# Shaping a minibinder against a DUF559 domain-containing protein

The target is a DUF559 domain-containing protein from the Terrabacteria group. Its site combines an N-terminal strand, a largely hydrophobic patch and a scattering of charged side chains.

Target sequence: MYYDRILLQKARSLRKNMTKQERFLWSRFLKRHPIKFLQQRPIDPYIVDFYCHQAKLVIEVDGSQHYTEEGMKSDKIRSDFLGQYGLEVIRFSNDEVWNHIKGVKYTINKKLKEKISTFDFDETEFLS

Starting minibinder, 89 residues: MRILVSIEKDEDGNAKAMIVVRKKNKNMIEFFEVKNFKALRKVVRKFLKKVVPEDELKDVMKEVAKLIKEVDKAEPGTLLSLYFNLKEK

The two are predicted to dock like this:
Amino acid sequence: MYYDRILLQKARSLRKNMTKQERFLWSRFLKRHPIKFLQQRPIDPYIVDFYCHQAKLVIEVDGSQHYTEEGMKSDKIRSDFLGQYGLEVIRFSNDEVWNHIKGVKYTINKKLKEKISTFDFDETEFLS
Amino acid sequence: MRILVSIEKDEDGNAKAMIVVRKKNKNMIEFFEVKNFKALRKVVRKFLKKVVPEDELKDVMKEVAKLIKEVDKAEPGTLLSLYFNLKEK
């Protein structure tokens, strides 16, 4: 039986509801990264925070609700589901993004280097 | 078979599509970025022709074309999605 459903979401509304940590990571790092990232992408039934198609990489910035028992079970179900598409999910806490952005940038770039043979970066910029 | 089609006009006015296909044993994600929405429709149709049953492609593309036209008229930063449940055979 054929069903046609229309799911309408406005990207501007999704981005308006981003946490300050998500906006910080985007504006300070991902927006201008030489490897292209997308923000707030629907991968039904989920909306992922950041997505890199070239690396098949999802980046999630966790809110407080993600650290409850229900949130942790949802994170596992979510990661297992996204893994069926060959997607790897890496997660950072709000604290890591807000207070330890250099380490977050380093972790992301290391992951991209593992997945994209033409990508490299100066690791010494992240040692200080 | 489930198909999510997302169409976006980015902040620079560029046309983007992401197509998420969920099948029993094969899931796929495709992403397209092009200069304009006419070109976007062509690449989206070409991909959907590969995954949508032939007898449903016309109806699916009718709805996707409406979505593409809606996003083309929208303000930069607009993303709209369609969700389809289709038979696999």

All structures and binding outcomes here are computed rather than measured. Each round makes replacements in the incumbent, the best binder so far, and they carry forward only if the prediction improves. Because replacements arrive in groups, explanations are inferences.

## Binder strands 3 and 4

Round 1 changes phenylalanine 31 to methionine, leucine 67 to glutamate, tyrosine 83 to tryptophan and phenylalanine 84 to glutamine. Here the replacements lower predicted binding. Met31 adds target Tyr51 to its contacts, Trp83 adds target Ile6 and Leu7, and Gln84 rests against target Tyr3. These gains do not explain the decline, though a charge at position 67, away from the interface, might unsettle the binder's fold.

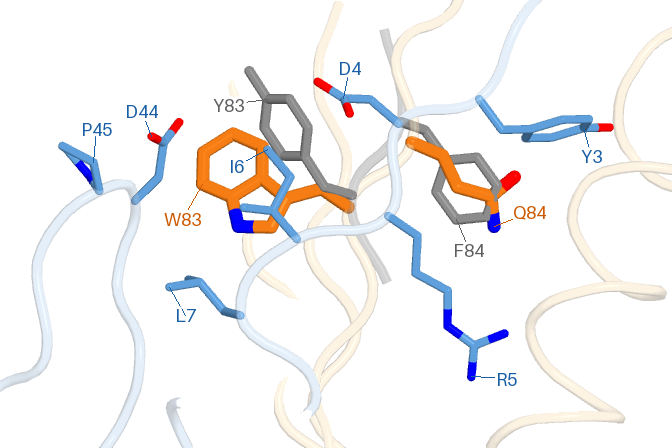
Tyrosine 83 to tryptophan and phenylalanine 84 to glutamine near target Tyr3, Ile6 and Asp44, with old side chains gray, new ones orange and target residues blue. These views use one predicted model apiece and draw its polar contacts as dashes; a bond that most other predictions lack is treated as absent in the text.

In round 2, glutamate 11 to alanine, phenylalanine 31 to methionine, glutamate 33 to aspartate and glutamate 75 to methionine leave the modelled hold much looser than the incumbent's. Positions 31 and 33 keep their partners, and 75 has no steady one either way. Ala11 loses the salt bridge to target Arg15, a plausible cost.

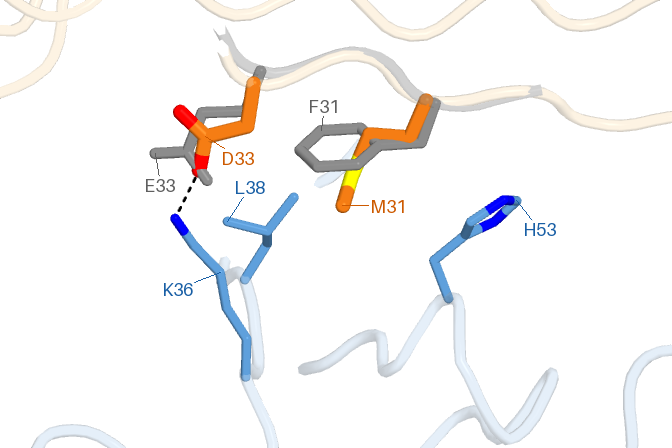
Phenylalanine 31 to methionine and glutamate 33 to aspartate beside target Lys36, Leu38 and His53.

For round 3, glutamate 30 to aspartate, phenylalanine 31 to tryptophan, glutamate 33 to glutamine and leucine 80 to phenylalanine, the model predicts impaired binding. Asp30 hydrogen-bonds to target His53, and both new rings add packing. However, neutral Gln33 gives up the salt bridge to target Lys36, and hydrophobic contacts with target Ile43 and Leu87 are lost, which may outweigh the gains.

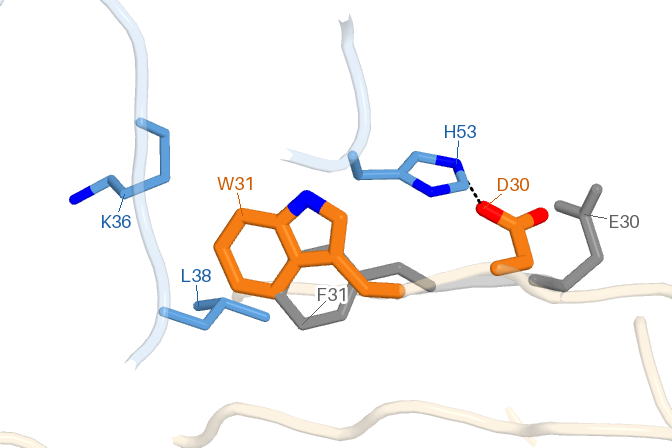
Phenylalanine 31 to tryptophan and glutamate 30 to aspartate near target Lys36, Leu38 and His53.

Round 4 takes glutamate 8 to aspartate, glutamate 30 to glutamine, leucine 79 to aspartate and tyrosine 83 to leucine. The thing to know is that the predicted interaction weakens. The shorter Asp8 loses its salt bridge to target Arg41. Asp79 takes over that bridge but surrenders packing against target Ala11 and Pro42, perhaps a poor trade.

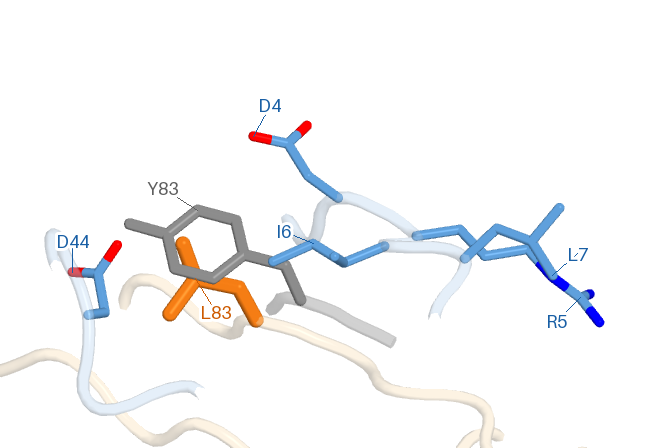
Tyrosine 83 to leucine beside target Asp4, Ile6 and Asp44.

In round 5, methionine 28 to phenylalanine, serine 81 to alanine, leucine 82 to isoleucine and tyrosine 83 to lysine raise predicted binding. Where Tyr83 merely lay against target Asp44, Lys83 forms a salt bridge and also reaches target Ile6. Lysine's positive tip and hydrocarbon stem plausibly suit this mixed surface. Ile82 settles against target Arg5, which now pairs with binder Glu70, while Phe28 and Ala81 make little contact. All four replacements enter the new incumbent.

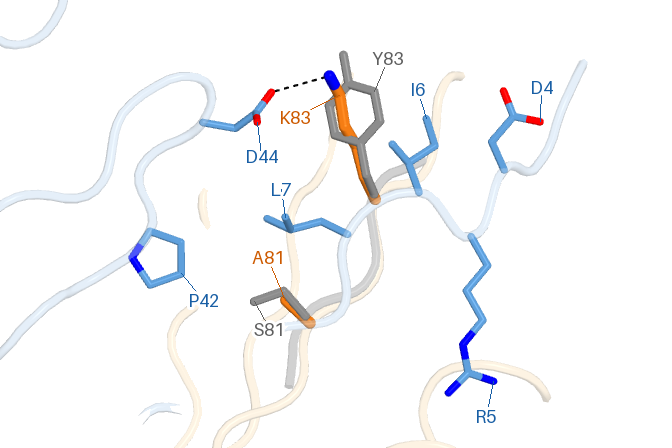
Tyrosine 83 to lysine and serine 81 to alanine near target Ile6, Leu7 and Asp44.

## The hydrophobic patch and its charged neighbors

In round 6, isoleucine 29 to arginine and glutamate 30 to serine leave the predicted hold far looser. The model cannot place this variant reliably, so its contacts are unknown. Ile29 nestles among target Ile43, Tyr85 and Leu87 in the incumbent, where burying a charge is probably costly.

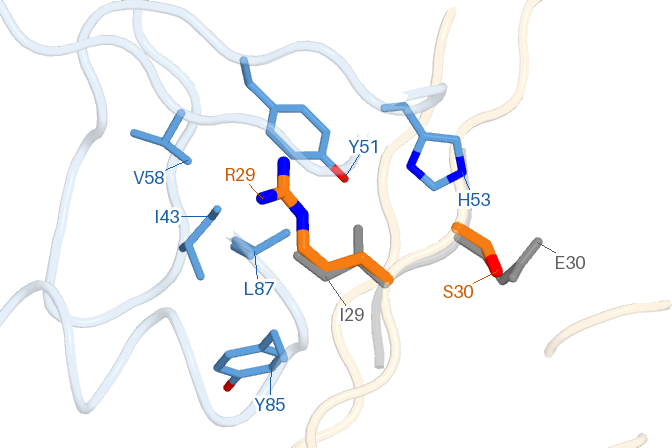
Isoleucine 29 to arginine and glutamate 30 to serine, overlaid on the earlier pose near target Ile43, His53, Tyr85 and Leu87.

Round 7 changes glutamate 75 to leucine, leucine 79 to arginine, lysine 83 to glutamate and leucine 86 to methionine. The model reports severely impaired binding, with no dependable arrangement of the pair. The replacements remove the charges that paired positions 75 and 83 with target Arg12 and Asp44. Glu83 might also repel that aspartate, and Arg79 might repel target Arg41.

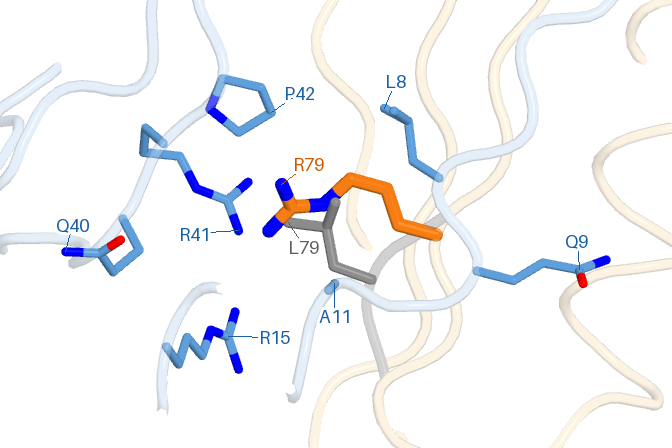
Leucine 79 to arginine near target Arg15, Arg41 and Pro42.

Round 8 brings leucine 4 to methionine, glutamate 8 to threonine, glutamate 63 to glutamine and phenylalanine 84 to glutamine. What matters is that the computed interaction weakens greatly, leaving the binder's placement uncertain. The incumbent's Leu4, Glu8 and Phe84 engage target Pro42, Arg41 and Tyr3 respectively, so several supports may be disturbed at once.

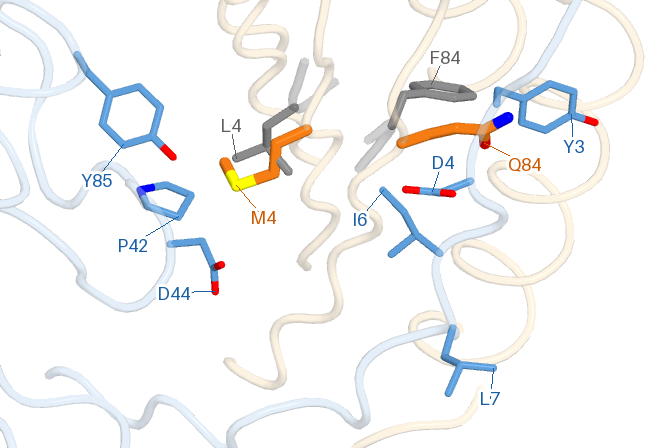
Leucine 4 to methionine and phenylalanine 84 to glutamine near target Tyr3, Pro42 and Asp44.

In round 9, glutamate 11 to aspartate, glutamate 33 to tryptophan, aspartate 55 to tyrosine and isoleucine 82 to glutamate lower expected binding. Asp11 keeps the charge but loses the bridges to target Arg12 and Arg15, suggesting that reach matters. Trp33 exchanges a bridge to target Lys36 for packing, and Glu82 loses touch with target Arg5.

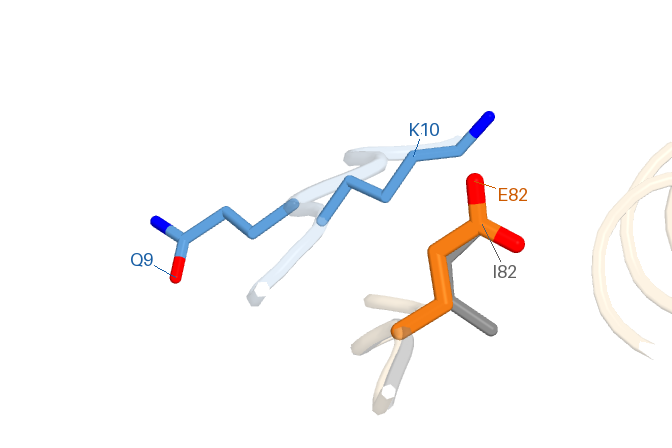
Isoleucine 82 to glutamate, with the old binder overlaid on the new pose and target Gln9 and Lys10 drawn.

In round 10, arginine 22 to leucine and glutamate 30 to serine loosen the modelled hold. The long Arg22 lies against target Phe81, whereas Leu22 only grazes target Gln84 and Tyr85. Position 30 remains marginal. A more hydrophobic side chain need not pack better if it falls short.

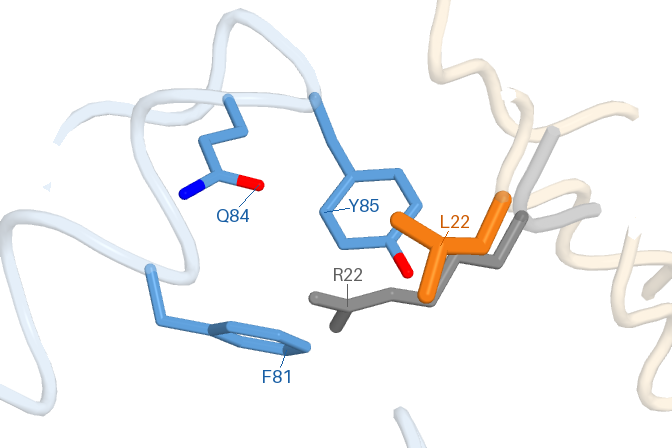
Arginine 22 to leucine near target Phe81, Gln84 and Tyr85.

## Across the sheet, from target Leu38 to Pro42

For round 11, phenylalanine 31 to tyrosine and alanine 81 to glutamate, the prediction is impaired binding. Tyr31 retains target Leu38 and His53. Glu81 gains a backbone hydrogen bond but puts a charge among target Ile6, Leu8 and Pro42. That mismatch may shift the binder, whose Glu11 and Pro76 both release target Arg12.

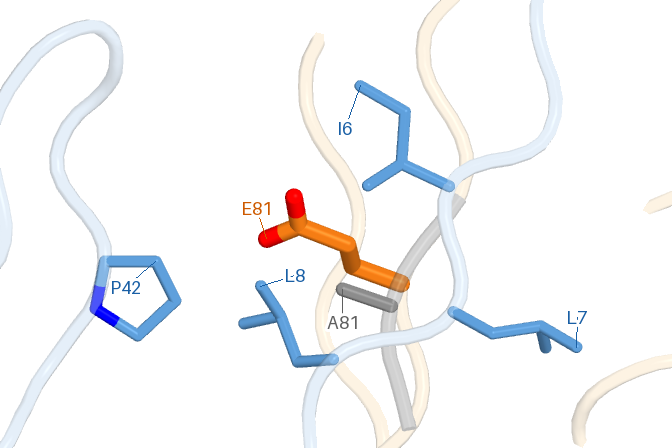
Alanine 81 to glutamate among target Ile6, Leu7, Leu8 and Pro42.

Round 12 changes serine 6 to glycine, arginine 22 to histidine, glutamate 30 to phenylalanine and leucine 79 to arginine. The main point is a far weaker predicted interaction. Without a trustworthy complex, causes are speculative: glycine may destabilize strand 1, His22 may miss target Phe81, and Arg79 again brings positive charge toward target Arg41.

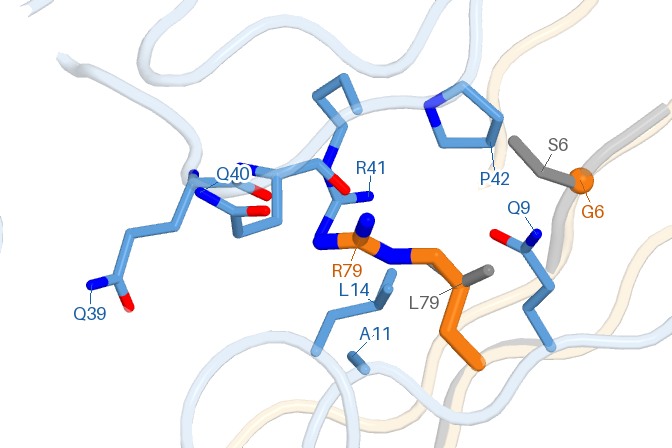
Leucine 79 to arginine and serine 6 to glycine, overlaid on the earlier pose near target Ala11, Arg41 and Pro42.

In round 13, glutamate 11 to isoleucine, phenylalanine 31 to glutamate, glutamate 63 to methionine and leucine 80 to alanine sharply lower predicted binding. Ile11 cannot form salt bridges with target Arg12 and Arg15, and Glu31 sets a charge against hydrophobic target Leu38. New packing by Met63 and Ala80 along the target's N-terminal segment apparently cannot compensate.

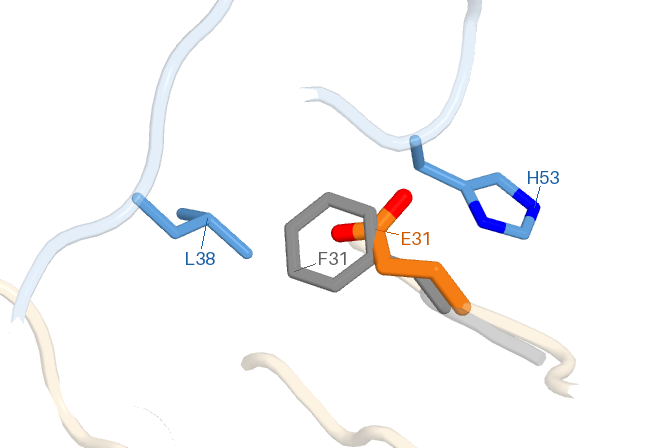
Phenylalanine 31 to glutamate beside target Leu38 and His53.

In round 14, valine 21 to arginine and alanine 81 to tyrosine leave the computed hold looser. Position 21 still only brushes the target. Tyr81 gains packing against target Leu7, Ala11 and Pro42, but its bulk may displace the binder: Ile29 loses target Ile43, and Glu11 trades target Arg12 and Arg15 for Lys31.

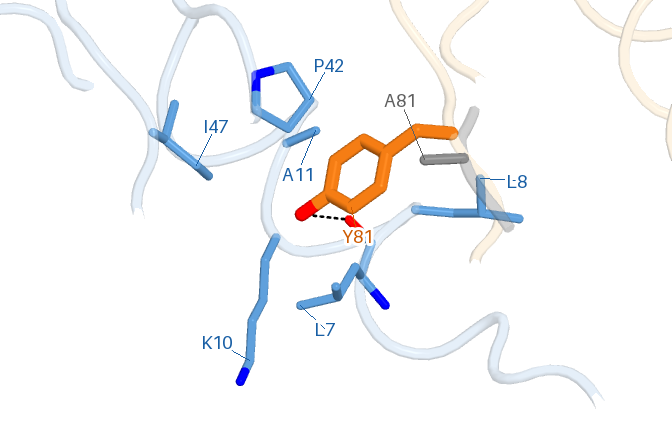
Alanine 81 to tyrosine near target Leu7, Ala11 and Pro42.

Round 15 takes glutamate 8 to proline, phenylalanine 31 to serine, glutamate 33 to tyrosine and leucine 79 to methionine. The model returns greatly impaired binding. Pro8 and Tyr33 still touch target Arg41 and Lys36 but forfeit the salt bridges, and little Ser31 no longer reaches target Leu38. Proline, lacking a backbone amide hydrogen, may also disrupt strand 1.

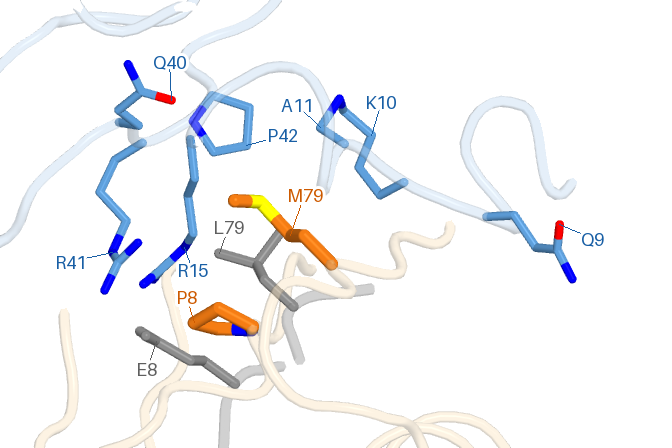
Leucine 79 to methionine and glutamate 8 to proline near target Arg15, Arg41 and Pro42.

Round 16 pairs methionine 18 to leucine with phenylalanine 31 to tyrosine. The thing to know is that the predicted interaction strengthens, so both join the incumbent. Leu18 keeps target Arg41 and Tyr51 while releasing Ile43, and Tyr31 keeps target Leu38 and His53. Binder Ile29 gains target His53, and binder Leu79 gains target Arg41, suggesting a better-seated sheet. Tyr31 also appears in the rejected round 11, so it guarantees no gain by itself.

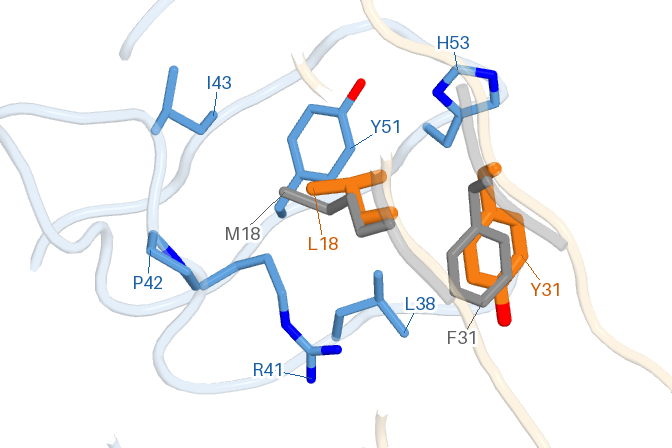
Methionine 18 to leucine and phenylalanine 31 to tyrosine near target Leu38, Arg41, Tyr51 and His53.

In round 17, leucine 18 to methionine and isoleucine 82 to leucine lower predicted binding. Both positions keep their partners, but binder Asn27 loses its hydrogen bond to target Gln84, and binder Ile29 loses target His53. Side-chain shape may therefore influence contacts some distance away. The incumbent stays.

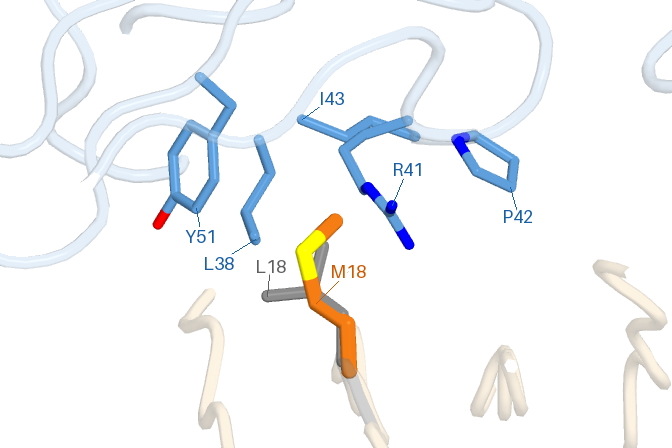
Leucine 18 to methionine near target Arg41, Ile43 and Tyr51.

## The whole interface

The best design comes from round 16 and is predicted to bind far better than the start, with a confidently modelled interface. It carries Leu18, Phe28, Tyr31, Ala81, Ile82 and Lys83.

Final sequence: MRILVSIEKDEDGNAKALIVVRKKNKNFIEYFEVKNFKALRKVVRKFLKKVVPEDELKDVMKEVAKLIKEVDKAEPGTLLAIKFNLKEK

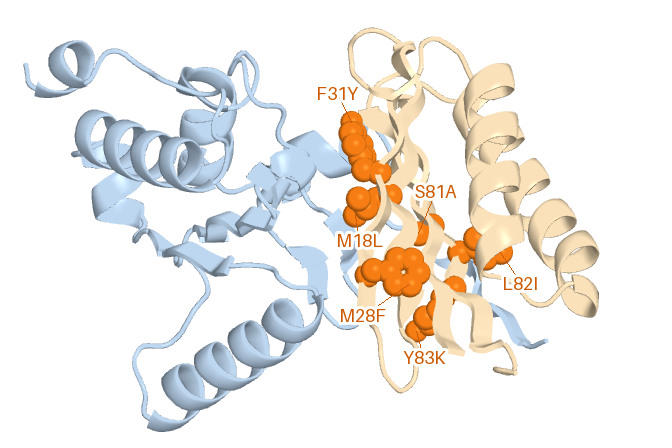
The final complex, with the target pale blue, the binder pale orange and side chains differing from the start as orange spheres.

The predictions favor a binder whose strand 4 pairs with the target's N-terminal strand, through backbone hydrogen bonds from Ala81, Lys83 and Asn85 to target Ile6, Asp4 and Tyr2. Along that strand, they favor leucine at 79, a small residue at 81, isoleucine at 82, lysine at 83 facing target Asp44, and phenylalanine at 84 against target Tyr3.

Over the hydrophobic patch, they favor binder Leu18, Val20, Ile29 and a single aromatic ring at 31, with long Arg22 reaching target Phe81. Around it, glutamates at binder positions 8, 11, 33, 70 and 75 meet the target's arginines and lysines.

The predictions disfavor designs that shorten or neutralize the glutamates at 8, 11 and 33, put charge at 29, 31, 79 or 82, or add bulk at 81, although none of these changes is tested alone. Extra local packing appears to be worth little when salt bridges and hydrophobic contacts are lost elsewhere.